Mutating a minibinder against a bacterial DUF1573 domain-containing protein

Target sequence: MMHFKSTPFTGGIKLVVLIAITLVSNSSFAQNEASNENIGSFTFEEEIIDYGTIQQNDNGLRTFKFTNSGYAPIVISKIKTTCGCTVPYYAKKPILPGESSMINIKYATSRVGRFSKAITVISNADISQKRLQIKGNVISNKTVSLNQ

Starting binder sequence: DPPVEAMARFFERVRRGEVEDYDAALREFRRRGERLLAEGSPPMRRFGAAALEAIEAAEANGLDDEDLHEIFLEMARYFERMVAEDRRRRAAQ

Co-folded model of the target and the binder:
């Protein structure tokens, strides 16, 4: 007995709706892939540099090395720091996809004590305000002078 | 004038040191980037988008003529990469 049929009208409506849903879903999925090709991305070797325990007036210069792992050039527009920290160097020109660059940070190691400082890299990259950190502990030179 | 060739001629003027008005050069770079974004092949559209973002970052930071010149030179290097990619795409078709 092969005469039990669903009505053609109901079947026709379900088929048209399923096709329409499939077409809409495919269109939305394709747009996400195109956006990834138009943005740069930072990949830092280290995002936190720990100076450890250092002597007063030791070398305060440290380097954040990074690669543009994205698909578009990165332009760094500004680097924000807090007191006791300067930025002697960063590239003003675009960092092209697959290329590497650096940001130099100098901490004022004349300041005795523990420190933790945030550095914010402002750019056109996917994370437009990239957070970096330096930390450490500066100890007094008094003990060193006694050993001379 | 085809948009790829127009951008290439702009970069040749930059390399020759022939830019005298960097505000005008920035406007020309934007216009040619917009054209590539609207009408270009996939690699040329990617270049056009990158050009517009580089301009926005430069304007937000008030970069001087020397900084803009360096941006144009680096974007010229990126343009050459995208042109080379476009040639490879067409050769694979």
């Amino acid at each position: 007995m092969m005469h039990f049929k669903s009505t053609p009208f109901t079947g026709g409506i379900k088929l048209v709706v399923l096709i329409a849903i499939t077409l809409v879903s495919n269109s939305s999925f394709a747009q996400n892939e195109a956006s990834n090709e138009n943005i740069g991305s930072f990949t830092f070797e280290e995002e936190i540099i720990d100076y450890g325990t250092i002597q007063q007036n030791d070398n305060g210069l440290r380097t954040f090395k990074f690669t543009n792992s994205g698909y578009a050039p990165i332009v760094i527009s500004k680097i924000k720091t807090t007191c006791g920290c300067t930025v002697p160097y960063y590239a003003k020109k675009p960092i092209l996809p697959g290329e590497s660059s650096m940001i130099n940070i100098k901490y004022a190691t004349s300041r005795v004590g523990r420190f933790s400082k945030a550095i914010t890299v402002i750019s056109n990259a996917d994370i437009s305000q990239k957070r970096l950190q330096i930390k450490g502990n500066v100890i007094s030179n008094k003990t060193v002078s006694l050993n001379q | 004038d085809p948009p790829v060739e127009a951008m290439a001629r702009f970069f040749e003027r930059v390399r020759r040191g022939e830019v005298e008005d960097y505000d005008a050069a920035l406007r020309e770079f934007r216009r040619r980037g917009e054209r590539l974004l609207a009408e270009g092949s996939p690699p040329m559209r990617r270049f056009g988008a990158a050009a517009l973002e580089a301009i926005e970052a430069a304007e937000a930071n008030g970069l001087d003529d020397e900084d803009l010149h360096e941006i144009f030179l680096e974007m010229a290097r990126y343009f050459e990469r995208m042109v080379a990619e476009d040639r490879r795409r067409r050769a694979a078709q």

All structures and effects on binding here are computed predictions, plausible but not measured.

1. Q: Does Glu70Trp leave the binder with better or worse predicted binding than the working design, the best so far and at present the starting sequence? A: Far worse. Binder Glu70, on helix 4, only grazes target Lys93. Tryptophan removes a negative charge near that lysine and adds a bulky ring, and either change may be costly. The mutant cannot be placed reliably on the target, and so faint a contact does not readily explain so large a drop.

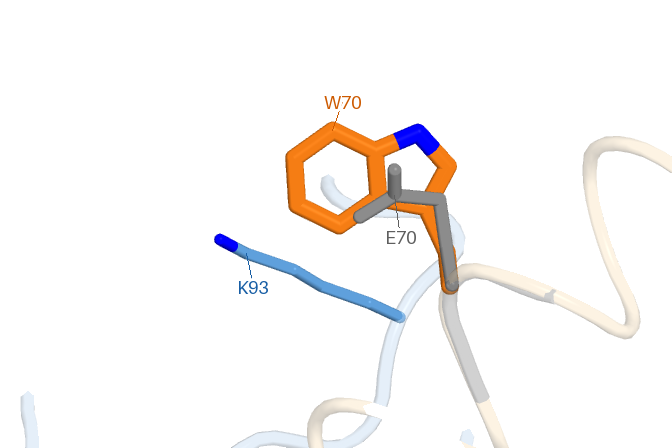
Glu70Trp laid onto the earlier pose near target Lys93, with the old side chain gray, the new one orange and the target's residues blue. Only one of the repeated predictions is pictured each time, with dashes for its possible hydrogen bonds; some don't hold up in repeat predictions, and the text doesn't count them.

2. Q: With Glu70Trp+Arg77Leu, is modelled binding tightened or loosened? A: Greatly loosened, by the look of it. Binder Arg77, also on helix 4, rests against target Leu96 and forms a salt bridge with target Glu99. Leucine could supply nonpolar contact but cannot pair with a charge. No dependable binding position emerges, and since Glu70Trp is already very damaging alone, the cost of Arg77Leu cannot be separated out.

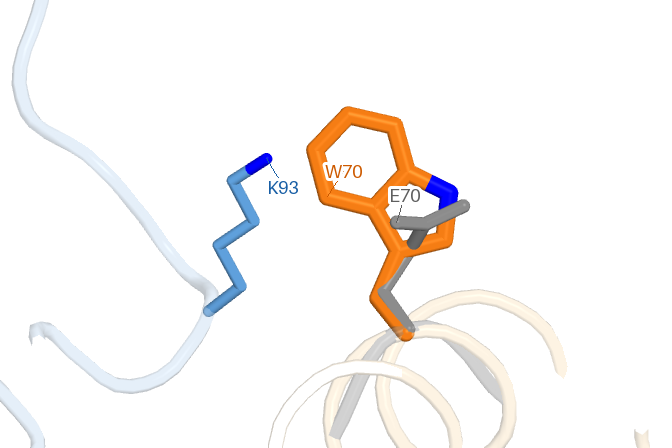
Glu70Trp from the double mutant, laid onto the earlier pose beside target Lys93.

3. Q: I only have budget for mutants predicted to improve binding. Does Arg81Val qualify? A: It doesn't; predicted binding goes down. From helix 4, binder Arg81 lies against target Leu96, hydrogen-bonds to the backbone of target Pro97 and pairs with target Glu99. Valine's short, nonpolar side chain can make neither polar interaction, which probably explains why the mutant's placement becomes uncertain.

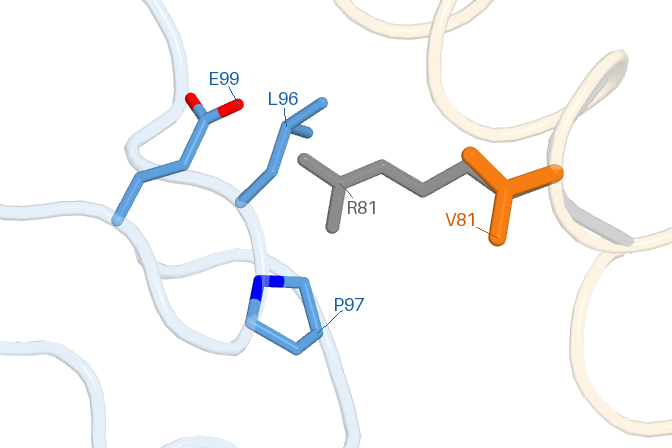
Arg81Val overlaid on the earlier pose, with target Leu96, Pro97 and Glu99.

4. Q: Would the Arg77Pro mutant be expected to bind better or worse than the working design? A: Much worse. The binder gives up the arginine that touches target Leu96 and complements the charge of target Glu99. Proline also lacks the backbone hydrogen that a helix uses to hold its shape, so it may distort helix 4 and displace neighbouring interface residues. There is no trustworthy complex to tell these effects apart.

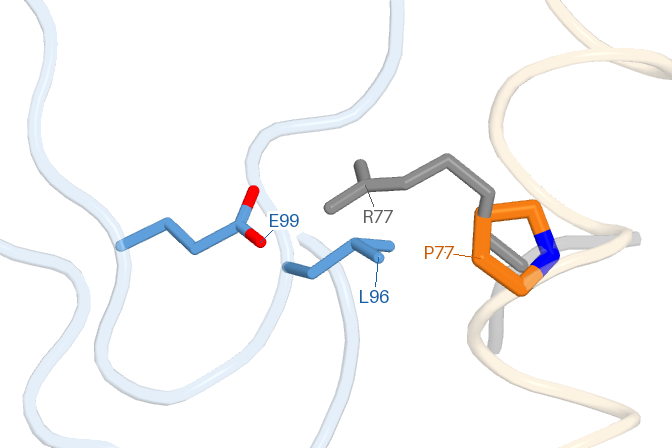
Arg77Pro set on the earlier pose, with target Leu96 and Glu99.

5. Q: Is Tyr78Asn predicted to be a gain-of-affinity mutation? A: No, it sharply reduces predicted affinity. Binder Tyr78, on helix 4, settles its ring against target Pro73, Leu96 and Pro97 and hydrogen-bonds to the backbone of target Tyr71. An aromatic ring with a polar tip suits this largely nonpolar loop surface. Asparagine is probably too short and polar to do the same, and the mutant finds no convincing fit.

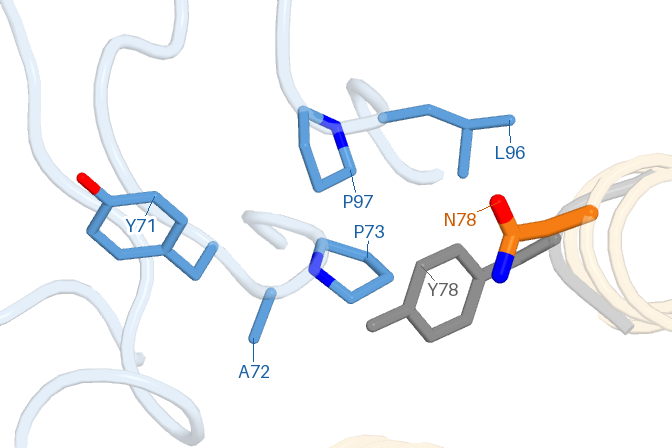
Tyr78Asn laid onto the earlier pose, with target Tyr71, Ala72, Pro73, Leu96 and Pro97.

6. Q: Tell me whether Ala50Glu leaves predicted binding better or worse than in the working design. A: Far worse. Binder Ala50, on helix 3, sits against the ring of target Pro73, where a small methyl group allows a close approach. Glutamate may crowd this spot or bring its negative charge too near target Glu37. Both are inferences, since the mutant's position on the target is unresolved.

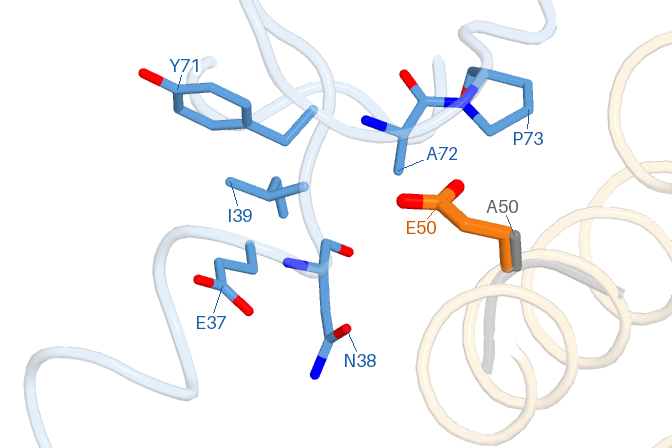
Ala50Glu overlaid on the earlier pose, with target Glu37, Asn38, Ile39, Tyr71, Ala72 and Pro73.

7. Q: Does Arg46His+Arg77Tyr tighten or loosen computed binding? A: It appears to loosen it a great deal. Binder Arg46, on helix 3, leans on target Glu37, while binder Arg77 meets target Leu96 and Glu99. The mutations replace positive side chains beside acidic target residues with rings that are usually neutral. Lost charge attraction is a plausible cause, but no clear complex is predicted and neither mutation can be blamed alone.

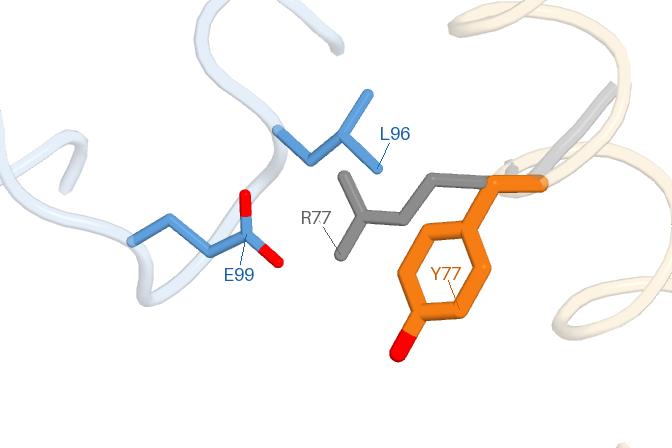
Arg77Tyr from the double mutant, set on the earlier pose with target Leu96 and Glu99.

8. Q: If only predicted improvements are worth making, does Glu70Asp+Arg81Tyr qualify? A: It doesn't; predicted binding falls steeply. Aspartate keeps the binder's negative charge near target Lys93 but shortens its reach. Tyrosine might still cover target Leu96, yet it cannot reproduce the salt bridge from binder Arg81 to target Glu99 and may miss the backbone of target Pro97. The mutant has no reliable placement, and either mutation could contribute.

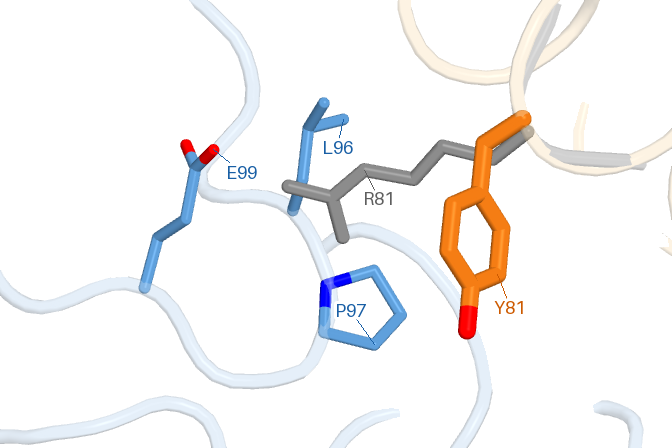
Arg81Tyr from the double mutant, laid onto the earlier pose with target Leu96, Pro97 and Glu99.

9. Q: Would Arg46Tyr+Glu70Gln be expected to bind better or worse than the working design? A: Much worse. Both mutations neutralize a binder residue near an opposite charge: Arg46 beside target Glu37, and Glu70 at the fringe of target Lys93. Weaker electrostatic attraction may be responsible, as may the shape of the tyrosine ring. The predicted arrangement is too uncertain to show new contacts, and the two effects remain entangled.

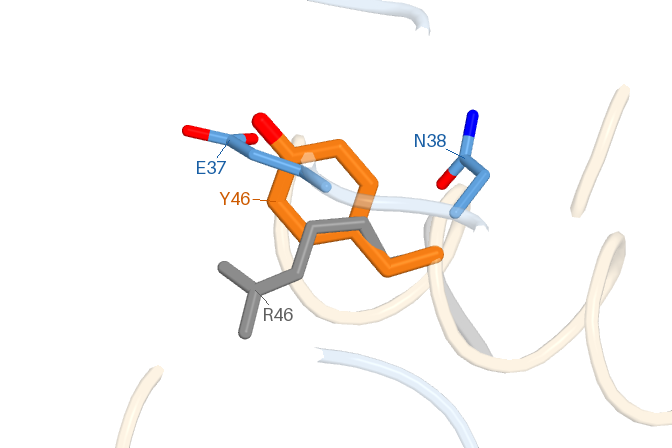
Arg46Tyr from the double mutant, overlaid on the earlier pose with target Glu37 and Asn38.

10. Q: Does Asn61Trp bring a gain in computed affinity? A: No, computed affinity declines. Binder Asn61, on helix 3, touches Ser77 in a target strand. A compact amide is a natural neighbour for a serine and nearby backbone groups. Tryptophan is much larger and has fewer ways to hydrogen-bond, so it probably fits this polar spot poorly, although its own contacts cannot be assigned with confidence.

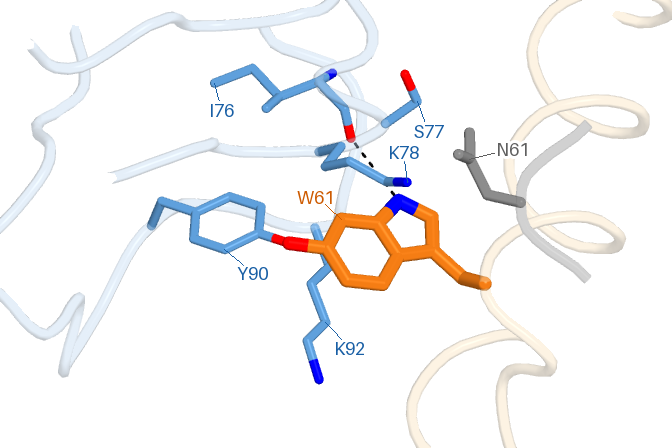
Asn61Trp with target Ile76, Ser77, Lys78, Tyr90 and Lys92.

11. Q: Tell me whether Arg46Gln+Arg81Gly makes predicted binding better or worse. A: Far worse. Glutamine removes the binder's positive charge beside target Glu37. Glycine removes the whole side chain that reaches target Leu96, Pro97 and Glu99, and it tends to destabilize helices. No firm binding position results. The loss agrees with the earlier replacements of binder Arg81, though Arg46Gln may share in it.

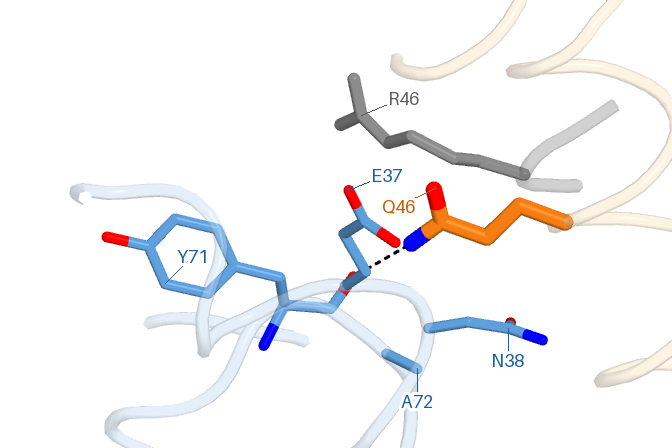
Arg46Gln from the double mutant, with target Glu37, Asn38, Tyr71 and Ala72.

12. Q: With Glu53Leu+Ala57Tyr, is modelled binding tightened or loosened? A: Severely loosened, it seems. On helix 3, binder Glu53 only brushes target Asn124, and binder Ala57 sits against target Val75. Leucine offers the asparagine no side-chain hydrogen bond, while tyrosine needs much more room than alanine and may push the helix away. With both changed together and no credible complex, the cause stays open.

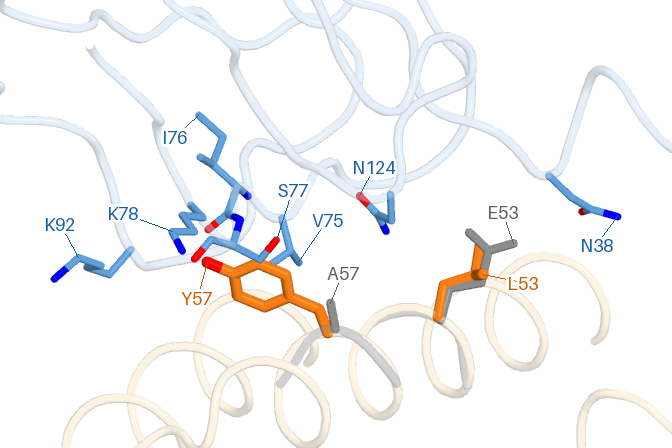
Glu53Leu+Ala57Tyr laid onto the earlier pose, with target Asn38, Val75, Ile76, Ser77, Lys78, Lys92 and Asn124.

13. Q: My budget covers only mutants expected to bind better. Does Glu74Asp qualify? A: It doesn't; expected binding drops a long way. Binder Glu74, on helix 4, lies along target Lys93 and forms a salt bridge with it, despite the like charge of target Glu99 nearby. Aspartate keeps the charge but is one carbon shorter, and the mutant no longer docks convincingly. Reach probably matters here, and aspartate's weaker preference for helices may add to the cost.

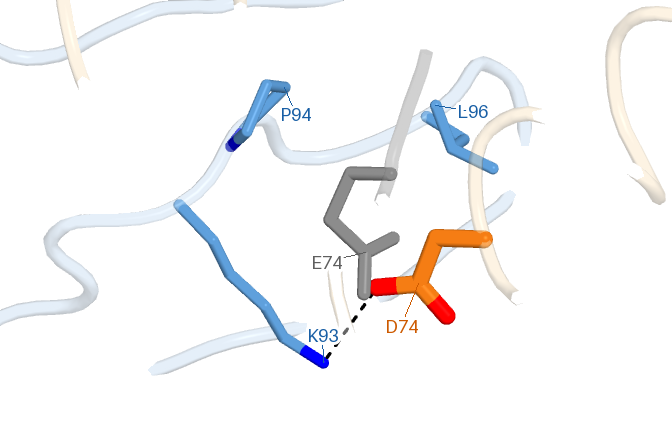
Glu74Asp with target Lys93, Pro94 and Leu96.

14. Q: Would Glu53Ser+Leu68Arg be expected to bind better or worse than the working design? A: Much better. Where binder Glu53 hardly meets target Asn124, Ser53 hydrogen-bonds to it. The binder shifts on the target, and its Ala57 gains contact with the same asparagine, suggesting that the smaller serine lets helix 3 settle closer. Binder position 68, on helix 4, makes no consistent target contact as leucine or arginine, but an indirect effect is possible, so the gain belongs to the pair. Both mutations enter the working design.

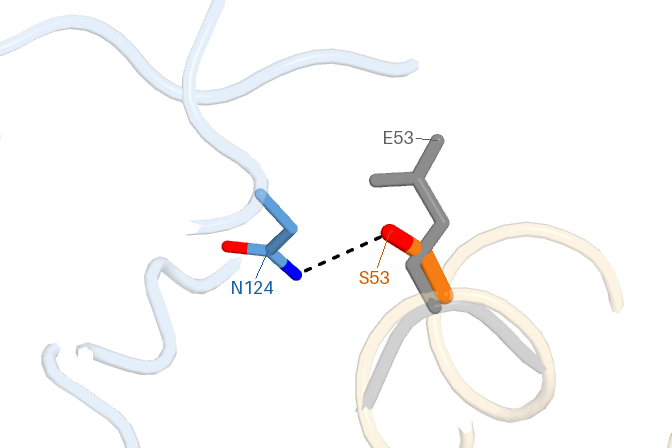
Glu53Ser beside target Asn124, with the old binder laid onto the new pose.

15. Q: Is Ile71Phe predicted to be a gain-of-affinity mutation? A: Yes, predicted affinity improves. Binder position 71, on helix 4, touches target Pro94 both before and after. Aromatic faces often stack well against proline rings, so phenylalanine may make a better version of the same contact. Elsewhere, binder Ala50 loses its contact with target Pro73, a loss the design appears to tolerate. Phe71 joins Ser53 and Arg68 in the working design.

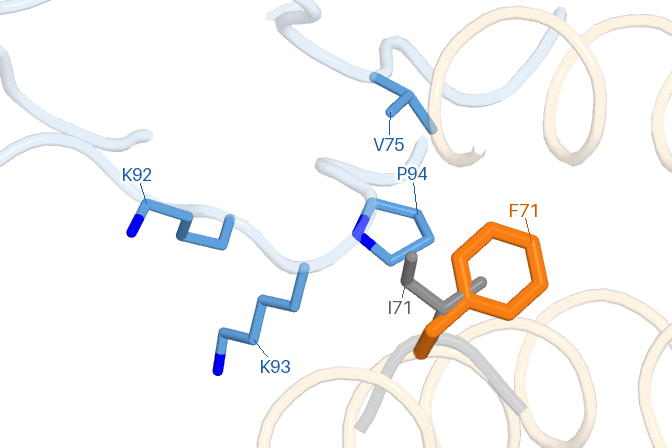
Ile71Phe with target Val75, Lys92, Lys93 and Pro94.

16. Q: Tell me whether Arg46His+Asn61Gln leaves predicted binding better or worse than in the working design. A: Neither; it looks about equal. Binder Arg46 now both touches target Glu37 and forms a salt bridge with it. His46 trades these for contact with target Ala72 and hydrogen bonds to target Asn38 and the backbone of target Tyr71. Binder Asn61 hydrogen-bonds to target Tyr90 and the backbone of target Ile76; Gln61 keeps only the backbone bond but rests against target Ser77 and Lys92. Gains and losses may cancel, and neither mutation is kept.

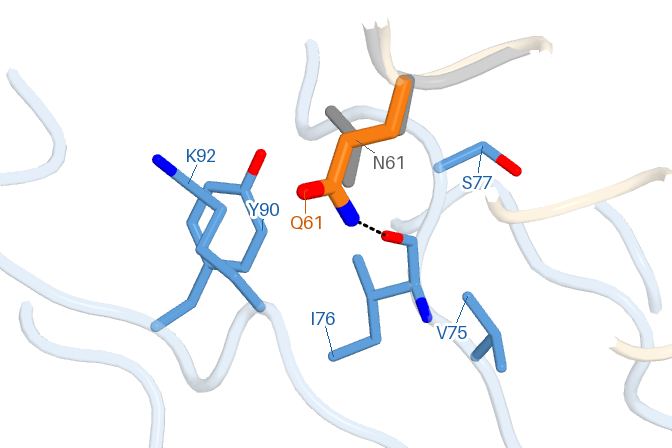
Asn61Gln from the double mutant, with target Val75, Ile76, Ser77, Tyr90 and Lys92.

17. Q: With Arg46Lys+Asp67Gly, is computed binding tightened or loosened? A: Seemingly neither. Binder Lys46 retains a positive charge and contact with target Glu37, though without arginine's salt bridge. Binder Asp67, on helix 4, only skims target Lys92, and glycine there has no lasting target contact. Neither lost interaction seems essential, unless the two mutations offset each other. The working design stays as it is.

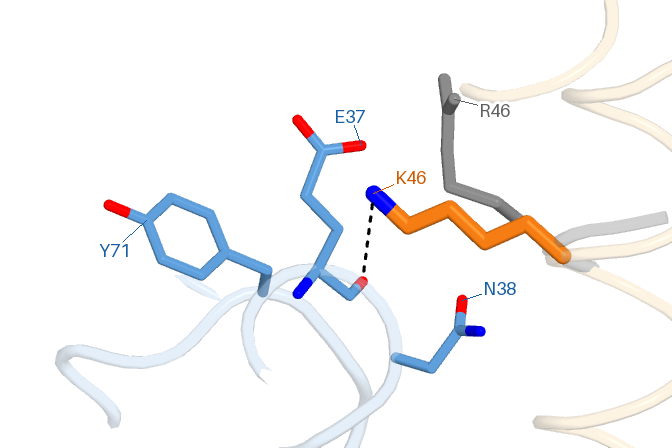
Arg46Lys from the double mutant, with target Glu37, Asn38 and Tyr71.

The best design overall carries Glu53Ser+Leu68Arg+Ile71Phe, has a confidently modelled interface and is predicted to bind far better than the start: DPPVEAMARFFERVRRGEVEDYDAALREFRRRGERLLAEGSPPMRRFGAAALSAIEAAEANGLDDEDRHEFFLEMARYFERMVAEDRRRRAAQ

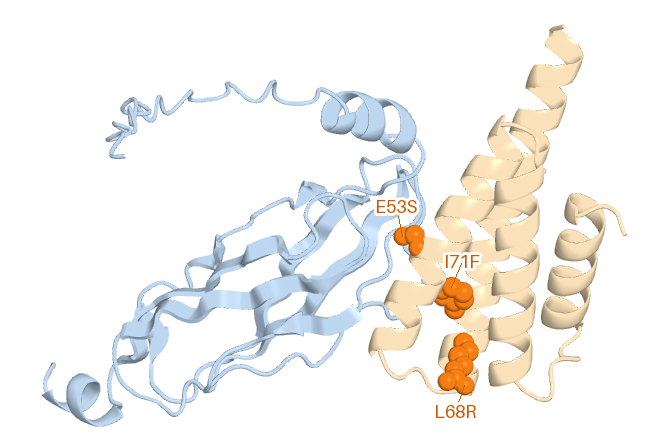
The whole final complex, with the target pale blue, the binder pale orange and the side chains that differ from the start as orange spheres.

The predictions favor a binder that covers the target's proline-rich loop surface with aromatic and nonpolar side chains. On helix 4, Phe71 meets target Pro94, Met75 spans target Pro73 and Pro94, and Tyr78 covers target Pro73, Leu96 and Pro97 while bonding to the backbone of target Tyr71. Long charged side chains flank this patch: binder Glu74 pairs with target Lys93, and binder Arg77 and Arg81 lie against target Leu96 and pair with target Glu99.

On helix 3, the predictions favor compact residues: Ser53 to hydrogen-bond with target Asn124 (tested only alongside Arg68), Ala57 to fit against target Val75 and Asn124, and an amide at position 61 to reach the backbone of target Ile76. Binder position 46 appears more flexible, accepting histidine or lysine in double mutants of the best design.

The predictions disfavor glutamate at binder position 50, tryptophan at 61 or 70, proline at 77, and the shorter side chains tried at 74, 78 and 81, even when, as at 74, the charge is preserved.